# Substitutions in a minibinder against a ciliate NADAR domain

The binder covered a patch of its target, a NADAR domain-containing protein from Ciliophora, where exposed strands meet loops and neighbouring helices. This surface mixed nonpolar side chains, charged ones and accessible backbone.

Target sequence: MEDRKIIYFYGEPSPRVRDEDVYLNNYDLSGFKVGDQAYQSVEHYFQSEKYRGYPNANAEEIRKAVIDAIDADTSKKLARTYQDSDKQQSLNADHWHKWEERKDQVMRDAIEYKFAQNEELRKKLIETGDAVLIEDSPVDKYWGGAVEGSLNKLGNMLMEYREKARKEQA

Starting binder, 64 residues: MKKVRVYRTKQKVDGKEEDTVLAIIEKNGEEVAVDLPPSVKTDEEVKEELKKRGYKNVEIIGPF

Predicted complex (target, then binder):
Amino acid sequence: MEDRKIIYFYGEPSPRVRDEDVYLNNYDLSGFKVGDQAYQSVEHYFQSEKYRGYPNANAEEIRKAVIDAIDADTSKKLARTYQDSDKQQSLNADHWHKWEERKDQVMRDAIEYKFAQNEELRKKLIETGDAVLIEDSPVDKYWGGAVEGSLNKLGNMLMEYREKARKEQA
Amino acid sequence: MKKVRVYRTKQKVDGKEEDTVLAIIEKNGEEVAVDLPPSVKTDEEVKEELKKRGYKNVEIIGPF
């Protein structure tokens, strides 16, 4: 049993996040396509998927606005605006419960789309070997791994994809 | 009392995916990650495994 090195990644500068590891973050504008729809980043895709099957008449307008947002941060804020409004008004609870059940698979799919369609990034990810990948988020305990009680789900999913990609390269 | 972060992850053991615990420990002033054996699952088992490796007086920080 050997110790593994740790690679921290995040979308903002941090003392322990190296420039060469920034591509791992969900805000990276490493575009990909799902069918005929292009997405600018994992984050745009993830946030837009919140509104697939959304029961309000403006569902497709929201999805388009999220997909077309100028950057990942804007896409997230826009998606959260409608989500938080529903929560405040106690609306669409069944939709948001189903979203919580879907969100992990949506993230796994996004990671696969990003790295399968961006060979240079996929190669860099494989070259991290067996390093443990940790999202250095100061606040996110679900996706991130840097604060007390965090799950590092994003890092785990990246490592899962890394192993899949390594095997397919052989 | 040192706080040790843990993560629940999957690791292949003999071609089968097993749920395992990954612990973040300090070695020579640097953080490293250690995969614990698949038989180690509970906080008490993690503490015991870390004690075998010389890391005592730890508080396990992670999802329950």

All structures and outcomes here came from computer modelling, and none was tested experimentally.

At the start, the binder's third strand paired with the target's backbone at Arg4, its second lay against target Ile6 and Val132, and its first reached the loop around target Gly145. Each round altered the best design so far and was compared with it. Substitutions always refer to the binder.

## Round 1: His6, Ser7, Asn32, Asp33

Histidine in place of Val6, serine in place of Tyr7, asparagine in place of Val32 and aspartate in place of Ala33 were predicted to be strongly deleterious. No reliable binding arrangement emerged. Binder Ala33 had rested on target Ile6 and Val132, a nonpolar setting probably unsuited to a charge, but the four effects could not be separated.

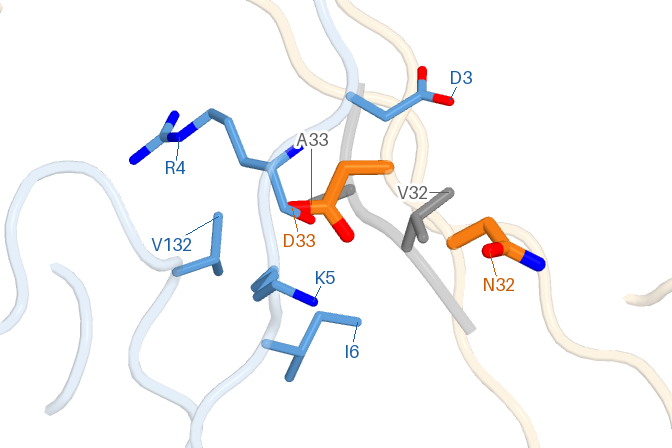
Asp33 and Asn32 overlaid on the earlier pose near target Asp3, Arg4, Ile6 and Val132, with old side chains gray, new ones orange and target residues blue. Here and below, any dashes link polar atoms that lie close in one sampled model; some don't hold up in repeat predictions, and the text doesn't count them.

## Round 2: Phe61

Phenylalanine in place of Ile61 was predicted to be neutral. Both side chains leaned on target Glu148 from a binder loop, so the ring apparently added little. It was not kept.

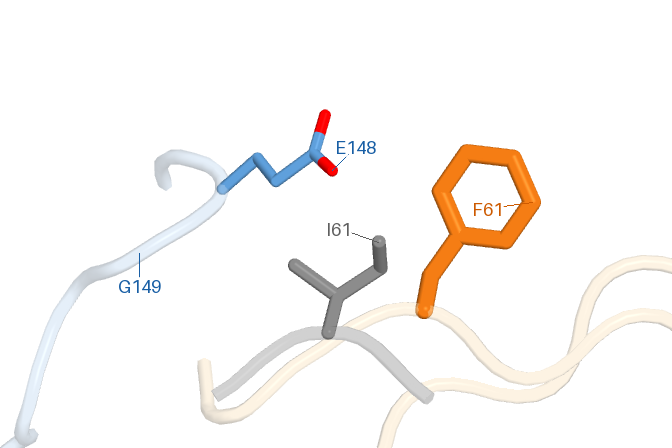
Phenylalanine in place of Ile61, beside target Glu148 and Gly149.

## Round 3: Lys7, Ser9, Lys31, Thr61

With lysine in place of Tyr7, serine in place of Thr9, lysine in place of Glu31 and threonine in place of Ile61, the binder was predicted to bind worse. Its placement became uncertain. Binder Glu31 had formed a salt bridge with target Arg16, and reversing that charge may have contributed, as may losing the ring at binder position 7.

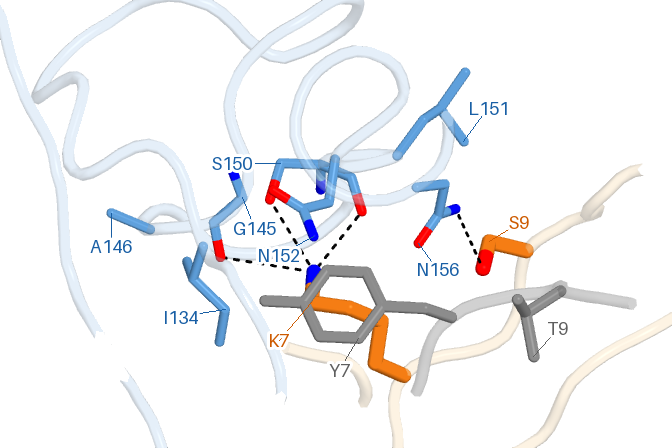
Lys7 and Ser9 with target Ile134, Gly145, Asn152 and Asn156.

## Round 4: Ser7, Asp12, Val35, Phe63

Serine in place of Tyr7, aspartate in place of Lys12, valine in place of Asp35 and phenylalanine in place of Pro63 were together predicted to be deleterious. The complex could not be modelled confidently. Valine could not reproduce binder Asp35's salt bridge to target Arg4, and serine offered little packing surface, though neither was tested alone.

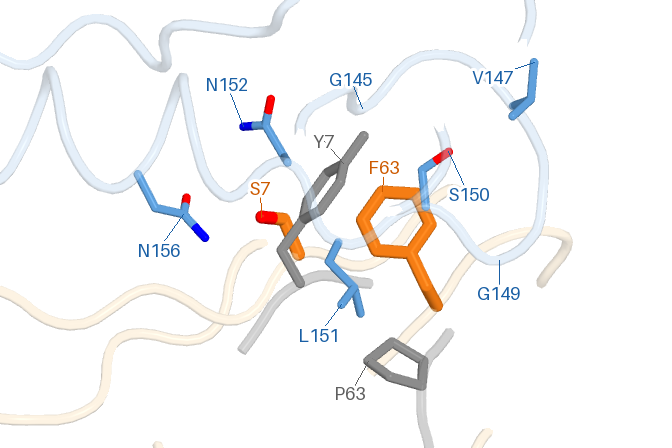
Ser7 and Phe63 with target Gly145, Ser150 and Asn152.

## Round 5: Phe7

The prediction for phenylalanine in place of Tyr7 was neutral. The ring still touched target Gly145 and Asn152, but lost contact with Ile134 and, lacking a hydroxyl, the hydrogen bond to Gly145's backbone. Further along the first strand, binder Thr9 gained hydrogen bonds to target Leu151 and Asn156, and binder Lys10 to Asn156. Gains and losses may have cancelled, and the starting design stayed.

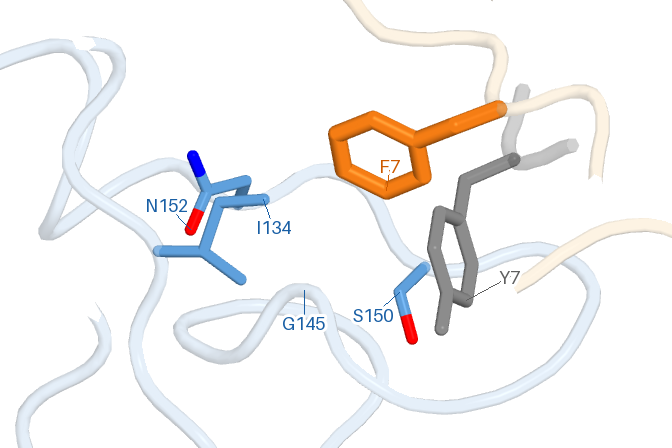
Phenylalanine in place of Tyr7, with the old binder overlaid on the new pose, near target Ile134, Gly145 and Asn152.

## Round 6: Leu7, Ser9, Met11, Ala31

Leucine in place of Tyr7, serine in place of Thr9, methionine in place of Gln11 and alanine in place of Glu31 were predicted to be strongly beneficial. All four were carried forward.

The binder shifted, and its first strand engaged the target's helix. Binder Met11 lay against target Asn156 and Met159, whereas glutamine had made no lasting contact. Binder Ser9 hydrogen-bonded to target Asn156 and the backbone of Leu151, and binder Lys10's backbone also bonded to Asn156. The smaller binder Leu7 kept only tyrosine's contact with target Asn152, while binder Ala31 gave up glutamate's links to target Tyr8 and Arg16. Closer pairing along the first strand plausibly outweighed those losses, but no single substitution could be credited.

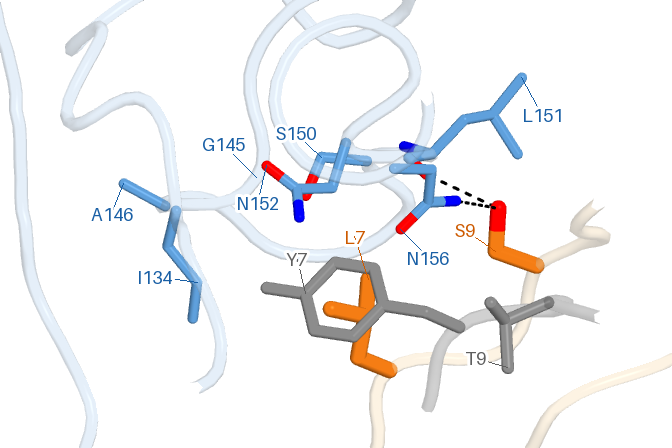
Leu7 and Ser9 with target Gly145, Leu151, Asn152 and Asn156.

## Round 7: Gln11, Ser22, Thr31, Ile34

A variant with glutamine in place of Met11, serine in place of Leu22, threonine in place of Ala31 and isoleucine in place of Val34 was predicted to bind much worse. It found no dependable position. Binder Met11 and Leu22 had covered target Met159 and Val132 respectively, so making both polar may have weakened separate nonpolar anchors.

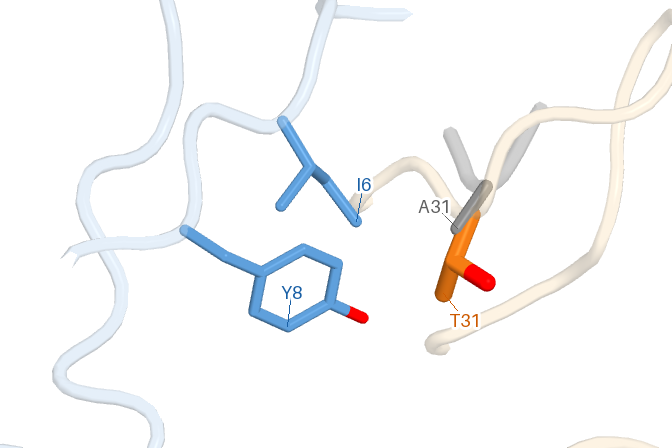
Threonine in place of Ala31, overlaid on the earlier pose beside target Ile6 and Tyr8.

## Round 8: Thr9, Val31, Ser33, Leu63

Threonine in place of Ser9, valine in place of Ala31, serine in place of Ala33 and leucine in place of Pro63 were predicted to be highly deleterious. Yet binder Thr9 and Ser33 preserved their predecessors' contacts, and binder Val31 added a backbone bond to target Ile6. Binder Lys12 traded its backbone bond to target Glu160 for a salt bridge and left target Arg108, while binder Asp14 lost target Lys167. These changes did not clearly explain so large a drop.

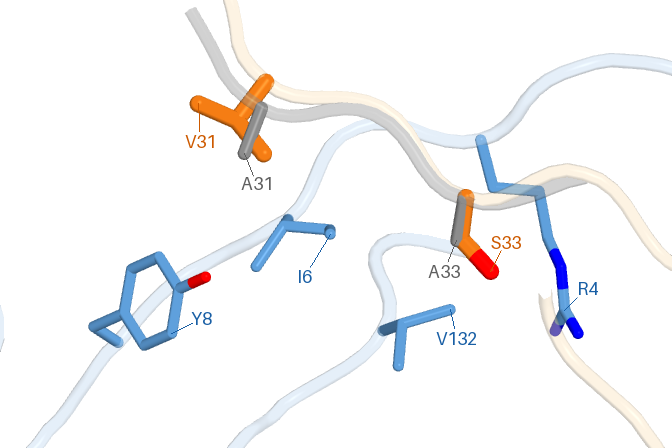
Ser33 and Val31 with target Arg4, Ile6, Tyr8 and Val132.

## Round 9: Phe7, Leu33, Ser34, Glu55

Much worse binding was predicted for phenylalanine in place of Leu7, leucine in place of Ala33, serine in place of Val34 and glutamate in place of Tyr55. No trustworthy complex resulted. Leucine may have crowded the strand pairing, and glutamate put a negative charge where binder Tyr55 had hydrogen-bonded to the acidic target Asp3.

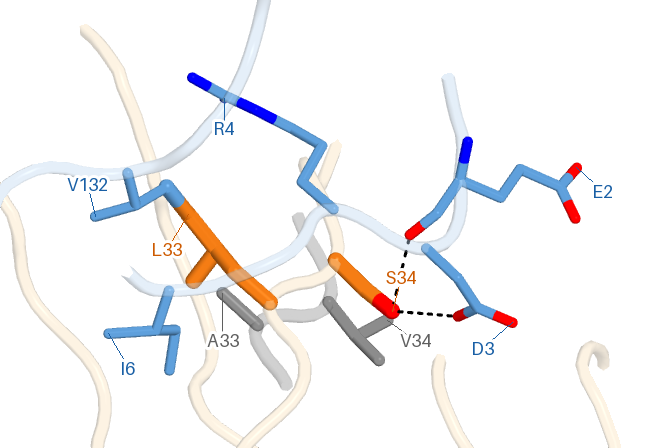
Leu33 and Ser34 with target Asp3, Arg4, Ile6 and Val132.

## Round 10: Arg27

Arginine in place of Lys27 was predicted to make no real difference. Lysine, on the binder's second strand, had formed a salt bridge with target Asp3, which arginine only grazed. That bridge therefore seemed dispensable, although lysine was retained.

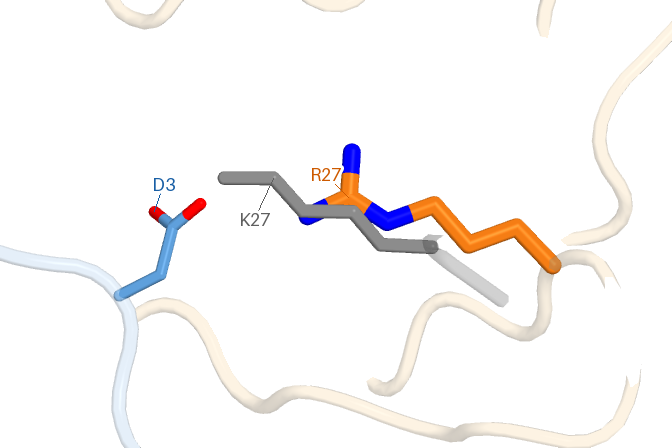
Arginine in place of Lys27, beside target Asp3.

## Round 11: Val5, Asn12, His22, Gln27

Valine in place of Arg5, asparagine in place of Lys12, histidine in place of Leu22 and glutamine in place of Lys27 were predicted to bind far worse as a set. Binder Arg5 had reached target Ala146 and the backbone of Gly145, both of which valine missed. Binder Asn12 held target Glu160 but lost Arg108, and binder Gln27 only brushed target Asp3. Binder His22 still met target Val132, with a more polar ring. Several losses probably added up.

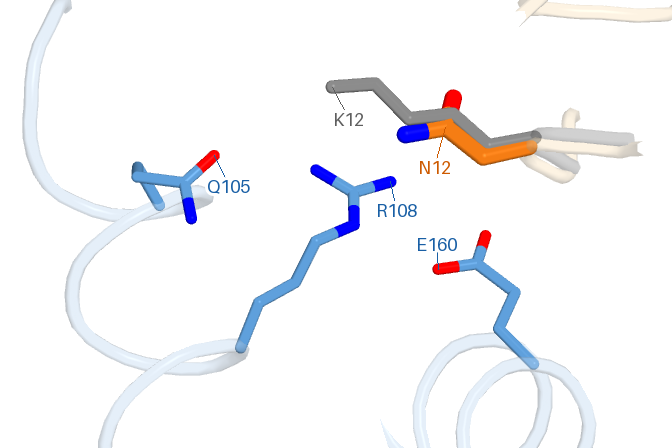
Asparagine in place of Lys12, near target Gln105, Arg108 and Glu160.

## Round 12: Arg33

On its own, arginine in place of Ala33 was predicted to be severely deleterious. The binder no longer had a well-defined placement. Alanine's backbone had paired with target Arg4 while its methyl group sat against Ile6 and Val132. A long, charged side chain probably could not fit there without parting the strands.

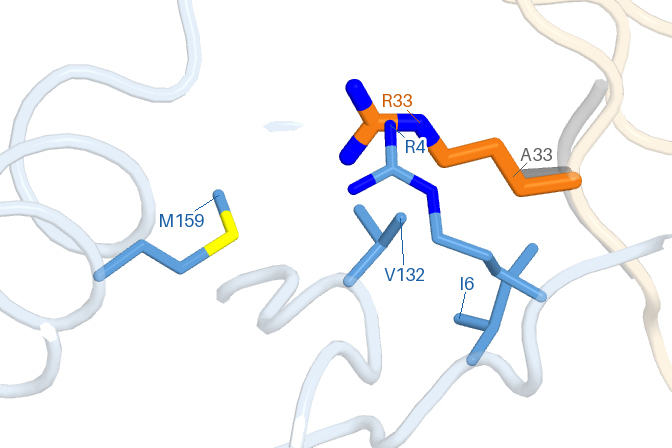
Arginine in place of Ala33, among target Arg4, Ile6, Val132 and Met159.

## Round 13: Thr11

With threonine in place of Met11, the binder was predicted to bind much worse. Threonine still touched target Asn156 but no longer reached Met159. This isolated change suggested that methionine's long, flexible, nonpolar side chain mattered for contact with the helix.

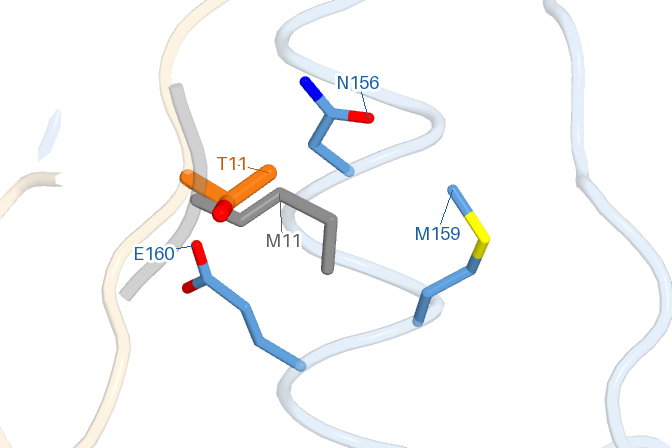
Threonine in place of Met11, with target Asn156, Met159 and Glu160.

## Round 14: Phe11, Trp12, Lys14, Ile32

Phenylalanine in place of Met11, tryptophan in place of Lys12, lysine in place of Asp14 and isoleucine in place of Val32 were predicted to be strongly deleterious. The binder slid, moving Phe11 to target Asn152 and Trp12 onto target Asn156, Met159 and Glu160. Binder Ile32 stayed on target Asp3, but the salt bridge to target Lys167 vanished, as did the contacts of binder Arg5 and Leu7. New polar contacts elsewhere apparently did not compensate.

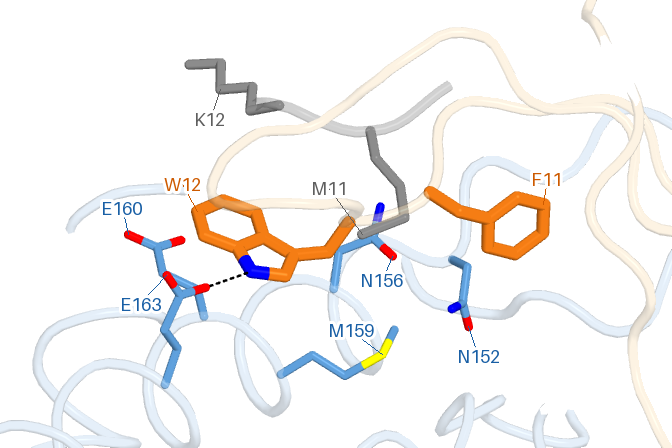
Trp12 and Phe11, with the old binder overlaid on the new pose, near target Asn152, Asn156, Met159 and Glu160.

## Round 15: Lys11, Glu12, Gln24, Glu27

For lysine in place of Met11, glutamate in place of Lys12, glutamine in place of Ile24 and glutamate in place of Lys27, the prediction was far worse binding. Binder Glu12 gained a salt bridge to target Arg108 but sat near the like charge of Glu160. Binder Gln24 remained on target Ile6. Meanwhile binder Lys11 lost target Asn156 and Met159, and binder Glu27, Arg5 and Asp14 lost their partners. Given round 13, removing methionine was a likely contributor.

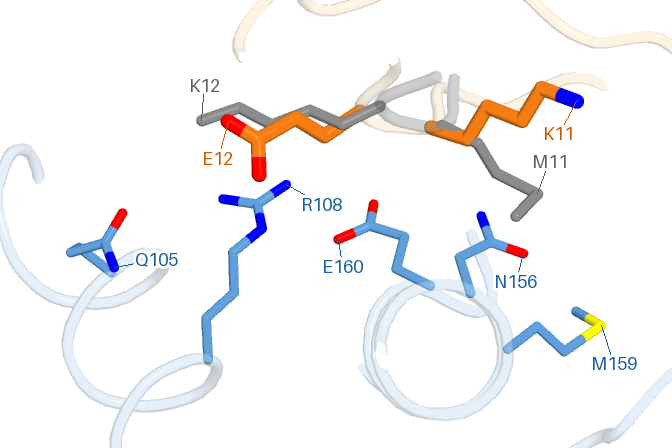
Glu12 and Lys11 with target Arg108, Asn156, Met159 and Glu160.

## Round 16: Arg12

Arginine in place of Lys12 was predicted to be beneficial and was carried forward. Like lysine, it rested against target Arg108 despite their shared charge and made a backbone hydrogen bond to Glu160. It also packed against Glu160, suggesting that its broad, flat guanidinium group fitted better between those target residues.

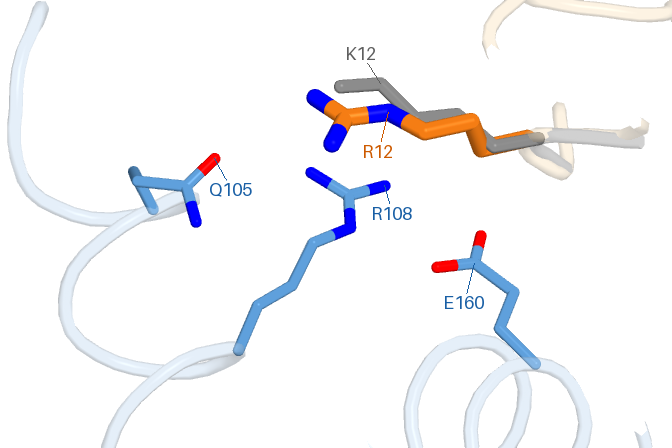
Arginine in place of Lys12, with target Gln105, Arg108 and Glu160.

## Round 17: Tyr7, His8, Ile33, Phe55

Tyrosine in place of Leu7, histidine in place of Arg8, isoleucine in place of Ala33 and phenylalanine in place of Tyr55 were predicted to be highly deleterious. The docking became uncertain. Binder Phe55 lacked the hydroxyl that had bonded to target Asp3, and isoleucine added bulk at binder position 33, a plausible but unisolated cause.

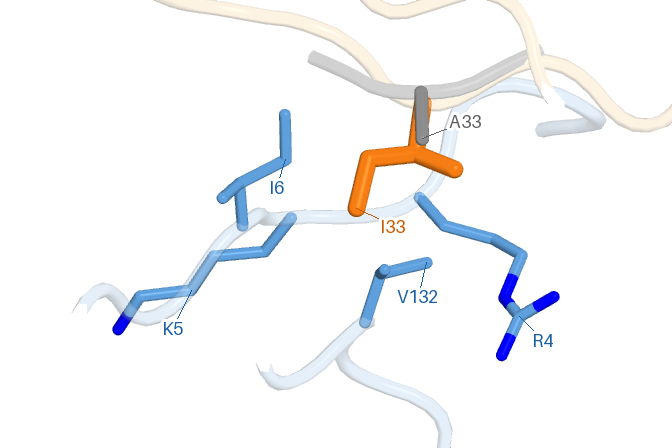
Isoleucine in place of Ala33, overlaid on the earlier pose near target Arg4, Ile6 and Val132.

## Round 18: Leu33

Leucine in place of Ala33 was predicted to bind far worse. Again no convincing complex formed. Because leucine is nonpolar, like target Ile6 and Val132, its size was the likelier problem.

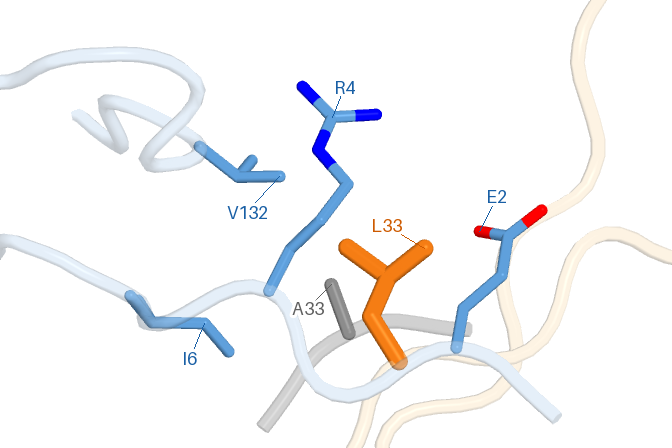
Leucine in place of Ala33, near target Arg4, Ile6 and Val132.

## The resulting design

The best design overall came from round 16 and differed from the start by Leu7, Ser9, Met11, Arg12 and Ala31. It was predicted to bind far better than the starting binder, with a confidently modelled interface.

Final binder: MKKVRVLRSKMRVDGKEEDTVLAIIEKNGEAVAVDLPPSVKTDEEVKEELKKRGYKNVEIIGPF

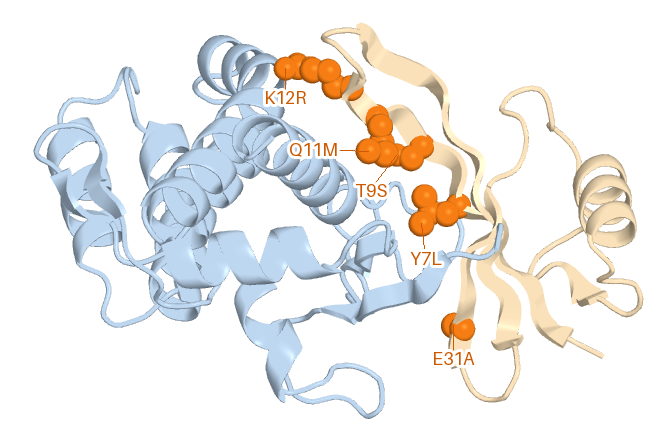
The final complex, with the target pale blue, the binder pale orange and side chains that differ from the start as orange spheres.

## What this target wants from a binder

The predictions favored a binder that met the target backbone to backbone in two places. At target Arg4, they favored alanine at binder position 33, tucked against target Ile6 and Val132 and supported by nonpolar binder Leu22 and Ile24. Along the helix bearing target Asn156, they favored flexible, nonpolar methionine at binder position 11 to reach target Met159, and arginine at 12 between target Arg108 and Glu160.

Leucine at binder position 7, a small hydroxyl side chain at 9 and alanine at 31 belonged to the favored combination, though their individual worth remained unresolved. The same uncertainty applied to the surrounding polar contacts, including binder Arg5 with target Gly145, binder Asp14 with target Lys167 and binder Asp35 with target Arg4.

The predictions argued most clearly against enlarging binder Ala33 or shortening binder Met11. Every variant that replaced either fared much worse, even when it gained a salt bridge or hydrogen bond elsewhere.